A phenylalanine sits on one strand of the target, a bacterial DUF7718 domain-containing protein, with tyrosines close by and a charged helix alongside. The starting design, an 86-residue minibinder, lays its first two helices across this site. Every structure and outcome here is computed, and no binding has been measured.

Target: MPKKEYKYPLTDIDVLHISFETKGGKLVQFSIRYRALIQSRWRTVLGVDNWYGTPHKHVYHKNGKEYKFPIYMDSQSAFDSMKSDIAQRYEKIKENYLYAT

Starting design: NADAYILIQGLVEDAVLANADELSPEEVQRLITLAHEELAEEMRRVPDPRYAALDAVDAVYARLGPRSRRVARRLRRYLRRRLFGQ

Predicted complex (target, then binder):
């Protein structure tokens, strides 16, 4: 099954960029990137992917810091739950990006 | 319960990042990583994810230095408030 990509708008200035690829009906790769319009530029605030074979988060900060955390879940569960979580909590996630040190 | 696990991971991140000025970047990375790891383990053992979350913080606490322990105490208080209400 070919790779699929789409955007899922949350607001006029908050969007999820989602991609996934399946083989034999199984999710083999995915990426979710929460992007927000901040100071006239689109910035990636949070990323989730399974590039290293297991799902993990990329948590970004405005000052250039980046944290990486494993999710400890299978890829399908991580994809579904993280998409829902970001859609519900993007305001707090953006606040962390802007104001955490 | 995948949704509960992900929500609690987010709450841990929220609480620790709110106190990140008290920690080095390495301390933040380690505290959150350990908390996520212990949460995964505790949720296999404890049926109620709210109690599993508190148990996870308690399990991490013994493995932390003084600055991270102070933040972990705030994290535990925050989780109690958010998961059990007022």
């Amino acid at each position: 099954m070919p790779k699929k990509e789409y955007k899922y708008p949350l607001t006029d200035i908050d969007v999820l960029h989602i991609s996934f690829e399946t083989k034999g009906g199984k999710l083999v790769q995915f990426s979710i990137r929460y992007r927000a319009l901040i100071q006239s530029r689109w910035r990636t605030v949070l990323g989730v992917d399974n590039w290293y074979g297991t799902p993990h988060k990329h948590v970004y900060h405005k000052n250039g810091k980046e944290y990486k955390f494993p999710i400890y879940m299978d890829s399908q569960s991580a994809f579904d739950s993280m998409k829902s979580d970001i859609a519900q909590r993007y305001e707090k996630i953006k606040e962390n990006y802007l104001y955490a040190t | 319960n995948a949704d509960a696990y992900i929500l609690i991971q987010g709450l841990v991140e929220d609480a620790v990042l709110a106190n990140a000025d008290e920690l080095s970047p390495e301390e933040v990375q380690r505290l959150i990583t350990l908390a996520h790891e212990e949460l995964a383990e505790e949720m296999r053992r404890v049926p109620d994810p709210r109690y599993a979350a508190l148990d996870a913080v308690d399990a991490v606490y013994a493995r932390l230095g003084p600055r991270s322990r102070r933040v972990a105490r705030r994290l535990r208080r925050y989780l109690r408030r958010r998961l059990f209400g007022q």

Swaps are always in the binder. Each variant is built on and compared with the working design, the best one so far.

## Variant 1

Does D3P+P25A+T33E leave binding intact? Prediction: no, it impairs binding severely.

In helix 1, proline gives up D3's hydrogen bond to target S81. In helix 2, position 25 shifts from target K65 to Y67, and E33 only grazes the target where threonine rested on P70. Binder Y5 and Q9 also lose hydrogen bonds. Both helices are disturbed, so no single swap takes the blame.

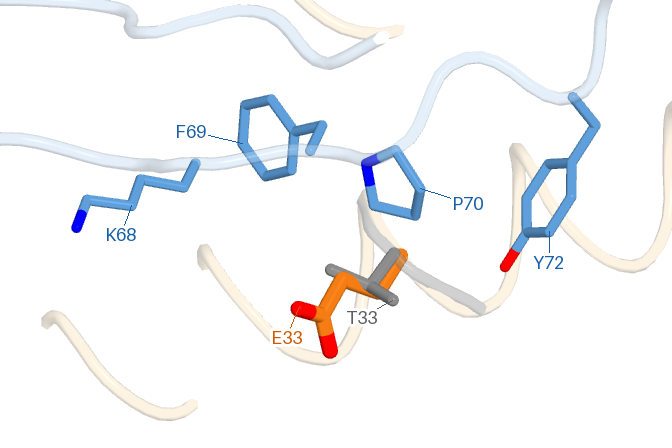
T33E near target K68, F69, P70 and Y72, with the old side chain gray, the new one orange and target residues blue. These views use one predicted model apiece and draw its polar contacts as dashes; only those that persist from model to model count as bonds in the text.

## Variant 2

Does A15F raise binding? Prediction: it doesn't; binding is flat.

Position 15 lies in helix 1, but neither side chain makes lasting contact with the target. The added ring apparently has nothing there to grip.

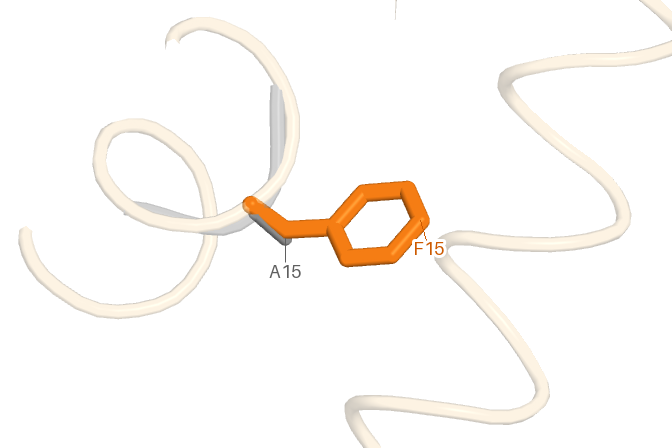
A15F, with no target residue close enough to draw.

## Variant 3

What is the expected outcome of G10S? Prediction: probably diminished binding.

G10, in helix 1, just brushes target K57 and R89. Serine adds a hydrogen bond to target D85, but binder Q9 loses its bond to K57 and binder L17 comes off N96. The helix may sit so close here that even a small side chain nudges it out of place.

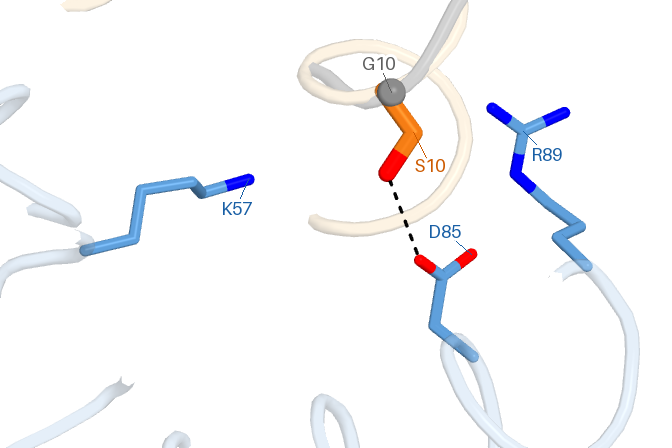
G10S among target K57, D85 and R89.

## Variant 4

A2G+V28T+H36Y: good idea or bad idea for binding? Prediction: bad idea; binding drops sharply.

Position 2 remains at the fringe, T28 still meets target Y67, and Y36 still meets F69 and Y72. Elsewhere, binder E13, L17 and A40 lose packing. Glycine and threonine suit helices less well and tyrosine needs more room, so any of the swaps could be responsible.

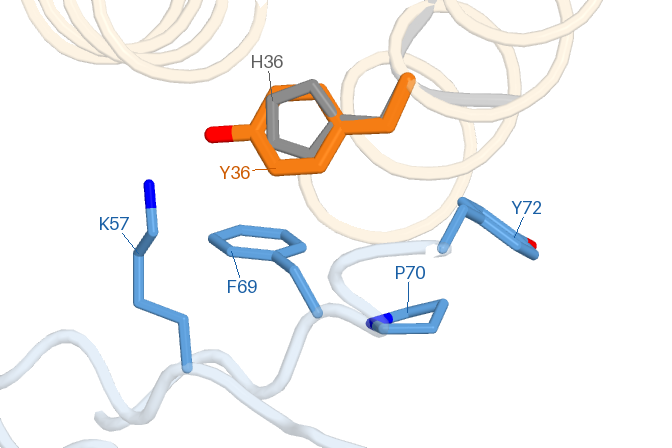
H36Y beside target K57, F69, P70 and Y72.

## Variant 5

Does I6H reduce binding to the target? Prediction: yes, it reduces it greatly.

I6, in helix 1, nestles against target M73, S81, M82 and D85. With histidine, the model finds no reliable placement for the binder. A flat, polar ring is probably a poor substitute for a branched hydrocarbon against those methionines.

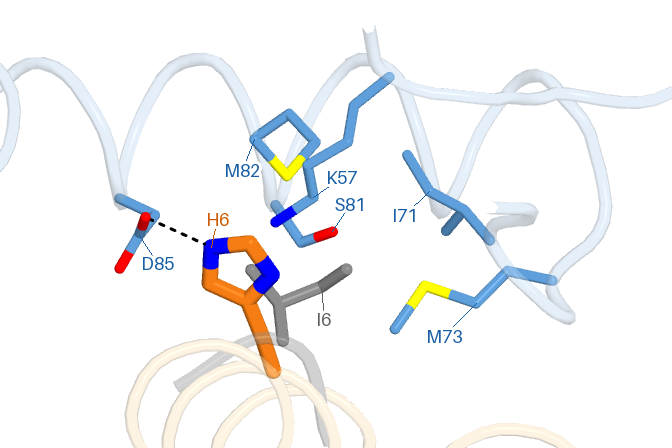
I6H near target I71, M73, S81, M82 and D85.

## Variant 6

Is the L17F variant going to bind the target worse? Prediction: no, better.

L17, in helix 1, touches target Y67 and N96. Phenylalanine keeps both and also reaches V59, H61, F69 and A100. The larger ring seems to fill a hollow between the target's strands and helix, outweighing the loss of hydrogen bonds from binder Y5 and Q9 to the target I71 backbone. L17F joins the working design.

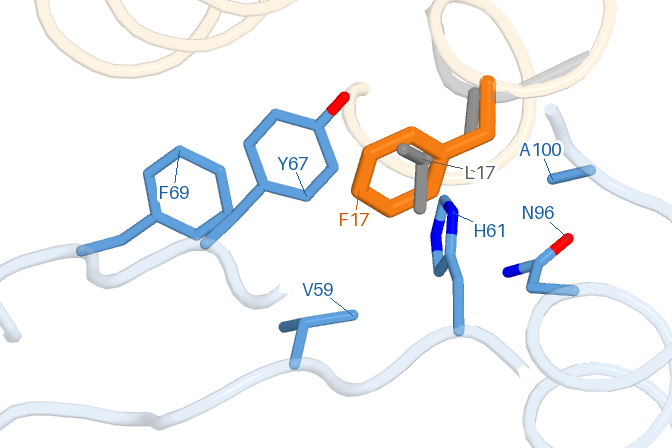
L17F among target V59, H61, Y67, F69, N96 and A100.

## Variant 7

Does P25A leave binding intact? Prediction: yes, essentially untouched.

Early in helix 2, proline leans on target K65, while alanine leans on Y67. One small contact appears to be as good as the other, and the working design keeps proline.

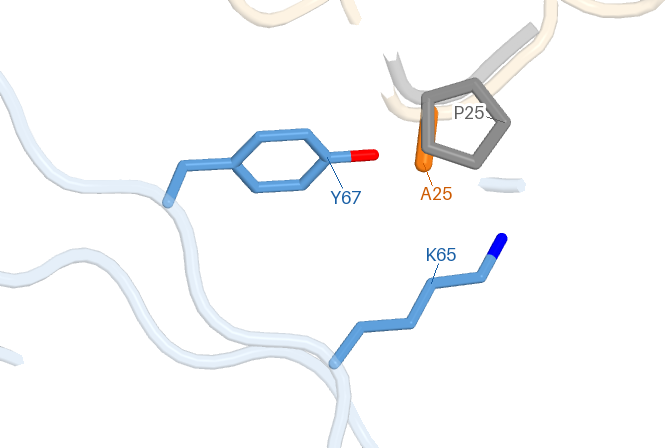
P25A beside target K65 and Y67.

## Variant 8

Does T33S raise binding? Prediction: it doesn't; binding stays level.

In the working design, T33 of helix 2 only skims target K68 and F69, and serine does the same. The missing methyl group was probably contributing little.

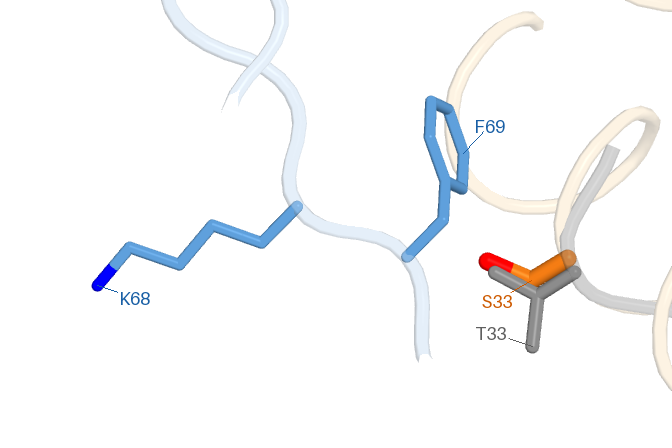
T33S near target K68 and F69.

## Variant 9

What is the expected outcome of A2T+F17I+P25L? Prediction: probably much diminished binding.

The swaps alter the contacts with target M73, the hollow around F69, and K65, and no trustworthy complex emerges. Losing the F17 ring is a plausible cause, since isoleucine is shorter and branches near the backbone, but the other swaps may share the cost.

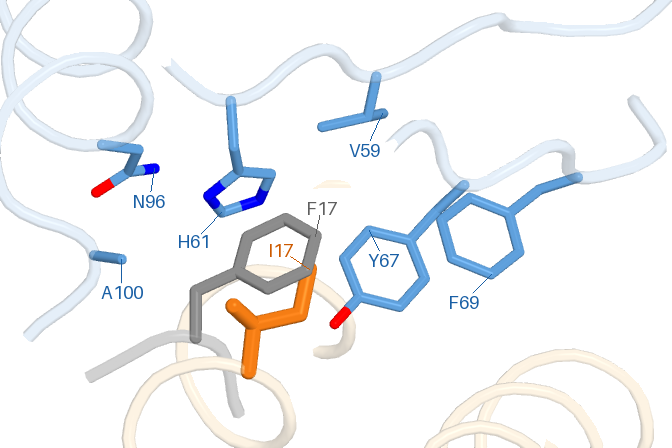
F17I with target V59, H61, Y67, F69, N96 and A100.

## Variant 10

D14Q+Q29E+I32F: good idea or bad idea for binding? Prediction: bad idea; binding falls steeply.

D14 forms a salt bridge with target R89, lies against K92 and hydrogen-bonds to N96; glutamine lacks its charge. In helix 2, Q29 bonds to the target K68 backbone, a role glutamate may not fill, and a ring replacing I32 could crowd target F69. The variant has no dependable pose, so these remain possibilities.

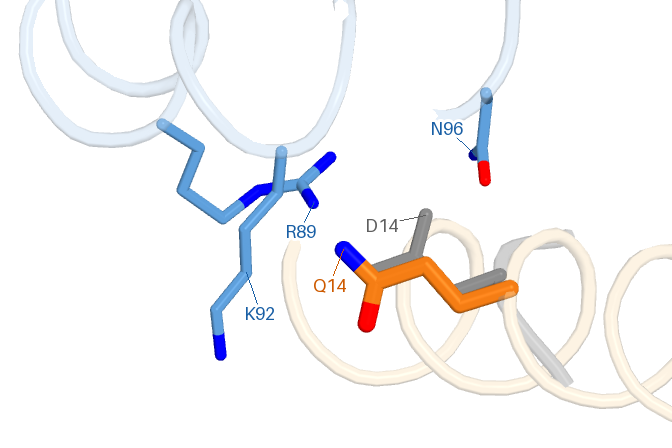
D14Q near target R89, K92 and N96.

## Variant 11

Does A2S+P25A+Y51R reduce binding to the target? Prediction: no, it increases it.

S2 touches target M73 as alanine did, and position 25 again moves from K65 to Y67. Position 51, in helix 3, stays off the target. P25A alone made little difference, which points to the other swaps or the combination, but the contacts don't explain the gain. All three enter the working design.

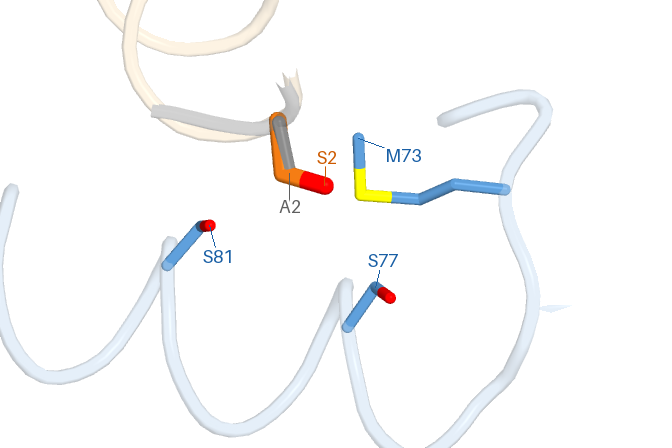
A2S beside target M73, S77 and S81.

## Variant 12

Is the R80A variant going to bind the target worse? Prediction: no, about equally.

Position 80, in helix 4, has no regular partner on the target before or after, so its positive charge seems dispensable for binding.

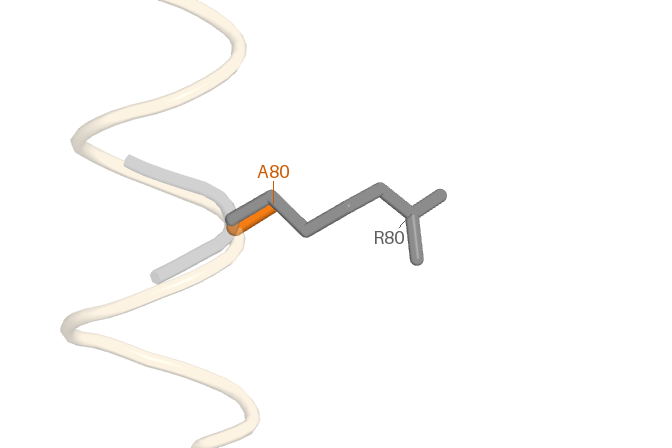
R80A, with no target residue near enough to show.

## Variant 13

Does V60A leave binding intact? Prediction: yes, much as it was.

This helix 3 position is off the interface. Elsewhere, binder Y78 gains a hydrogen bond to target K92, binder R82 comes near that same positive charge, and binder Q9 loses its bond to K57. These shifts either cancel or matter little.

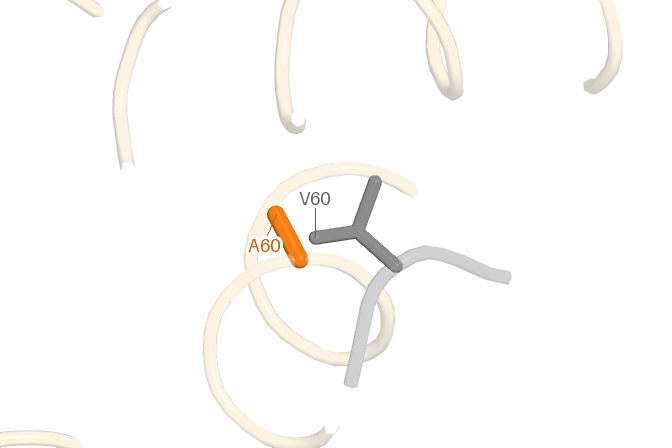
V60A, with no target residue in drawing range.

## Variant 14

Does A15F raise binding in the current working design? Prediction: it doesn't; binding is flat again.

Even with F17 nearby, F15 finds no lasting target contact. An aromatic ring seems useful only where it faces a surface it can cover.

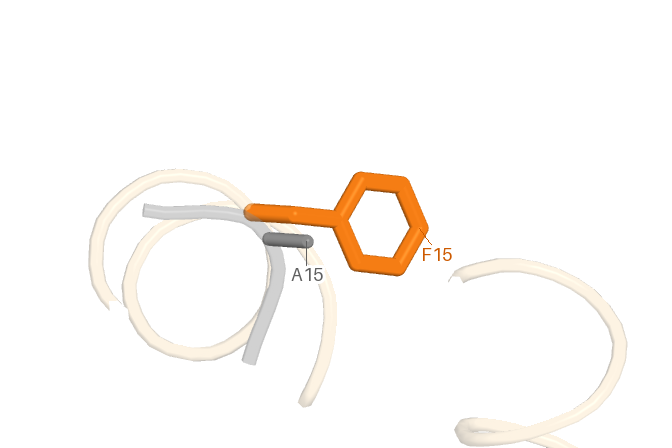
A15F, again with no target residue close enough to draw.

## Variant 15

What is the expected outcome of H36N? Prediction: probably unchanged binding.

H36, in helix 2, rests on target F69. The smaller asparagine only brushes F69, P70 and Y72, and binder Q9 loses its bond to K57. Neither the histidine ring nor that bond looks essential.

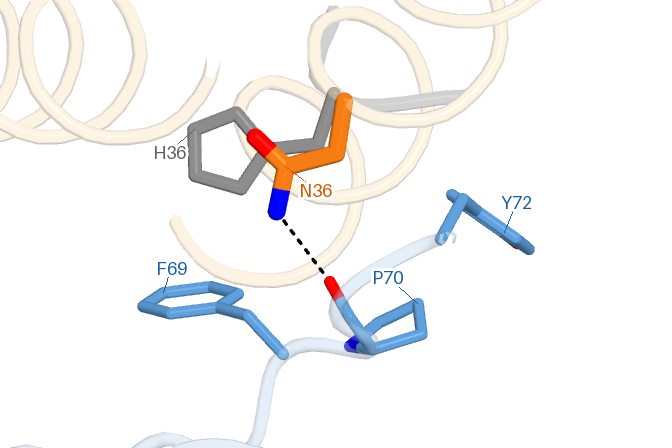
H36N near target F69, P70 and Y72.

## Variant 16

E13K+D14K+E37V: good idea or bad idea for binding? Prediction: bad idea; binding drops a long way.

E13 and D14 pair with target K57 and R89, and E37 lies against target Y72. The variant yields no convincing complex. Lysines facing positive target residues would turn attraction into repulsion, a likely explanation, though E37V may contribute.

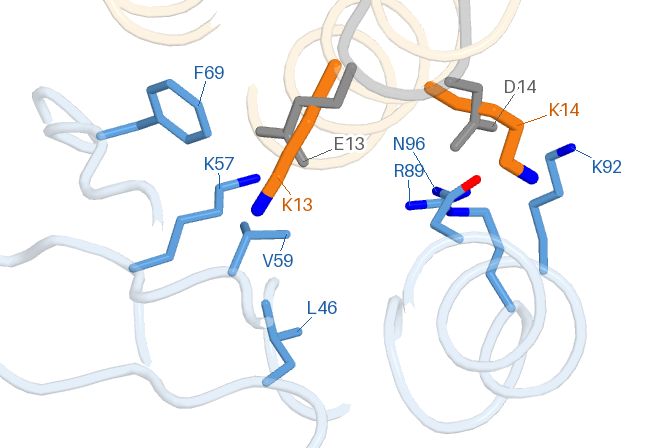
E13K and D14K laid onto the earlier design's pose, near target K57, F69, R89, K92 and N96.

## Variant 17

Does G85R reduce binding to the target? Prediction: no, binding holds.

Position 85 is in the binder's tail, where neither residue settles against the target. A long, charged side chain is apparently easy to accommodate there.

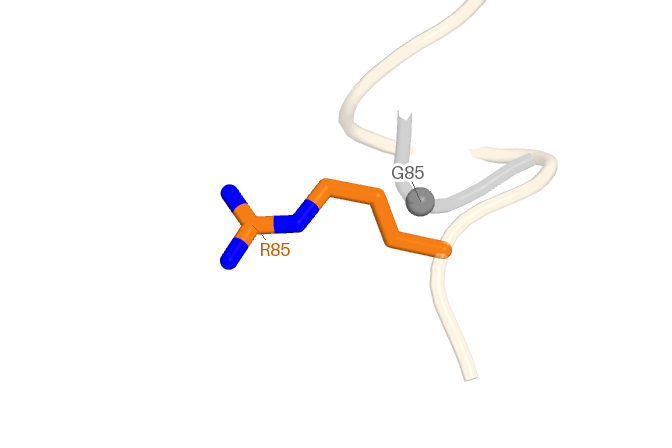
G85R, with no target residue near enough to appear.

## Variant 18

Is the Y5D+F17I+T33N variant going to bind the target worse? Prediction: yes, far worse.

The binder adopts a different pose. Y5 lay against target Y72 and M73, but D5 has no steady partner, and neither does N33. I17 meets target Y6, F20 and F79, away from the hollow F17 occupied. Removing both rings from helix 1 may unseat it, though the swaps' effects cannot be separated.

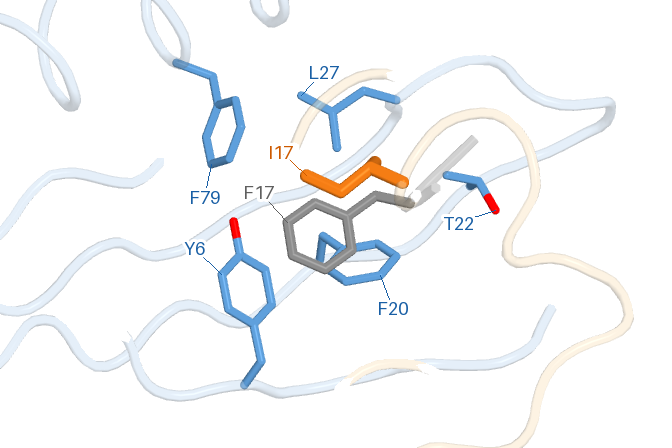
F17I with the old binder laid onto the new pose, near target Y6, F20, T22, L27 and F79.

## Variant 19

Does E13K+F17M+E37H leave binding intact? Prediction: no, it impairs binding badly.

Lysine replaces the acid that paired with target K57, flexible methionine replaces the ring in the hollow, and histidine replaces the glutamate on target Y72. The model cannot place this binder with confidence. Charge repulsion and poorer filling are both plausible, but neither is tested alone.

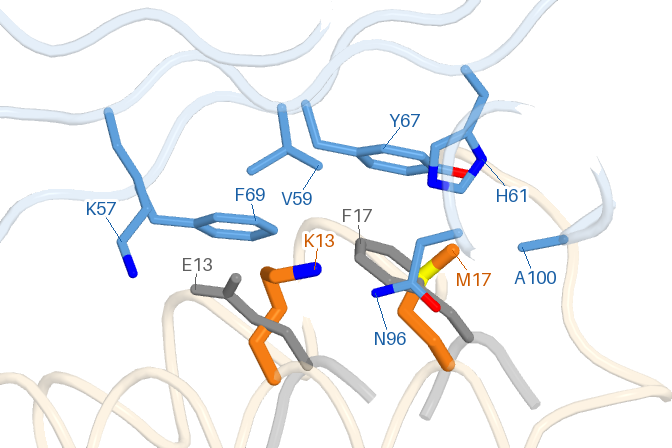
F17M and E13K laid onto the earlier design's pose, near target K57, V59, H61, Y67, F69 and N96.

## What the target wants

The best design is variant 11, which carries A2S+L17F+P25A+Y51R. It has a confidently modelled interface and is predicted to bind far better than the start.

Final design: NSDAYILIQGLVEDAVFANADELSAEEVQRLITLAHEELAEEMRRVPDPRRAALDAVDAVYARLGPRSRRVARRLRRYLRRRLFGQ

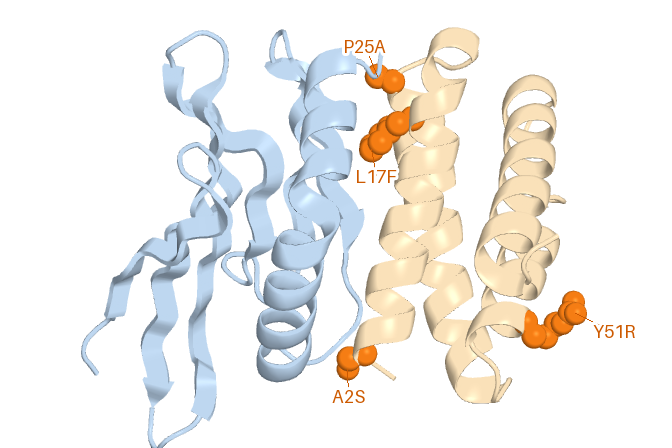
The final complex, with the target pale blue, the binder pale orange and side chains that differ from the start as orange spheres.

The predictions favor a binder anchored by helix 1. The clearest single-swap evidence supports phenylalanine at 17, in the hollow around target V59, Y67 and F69; isoleucine over histidine at 6, against target M73 and M82; and glycine over serine at 10.

They also favor keeping acids at 13 and 14, opposite target K57 and R89, and tyrosine at 5, against target Y72 and M73, although these were changed only alongside other swaps. Helix 2 covers target Y67, F69 and Y72 with V28, I32, E37 and A40. Modest swaps are tolerated at 25, 33 and 36, and those tried at 15, 60, 80 and 85 make little predicted difference.

On this evidence, avoid positive charges facing the target's lysines and arginine, a polar ring at 6, added bulk at 10, and giving up the aromatic ring at 17.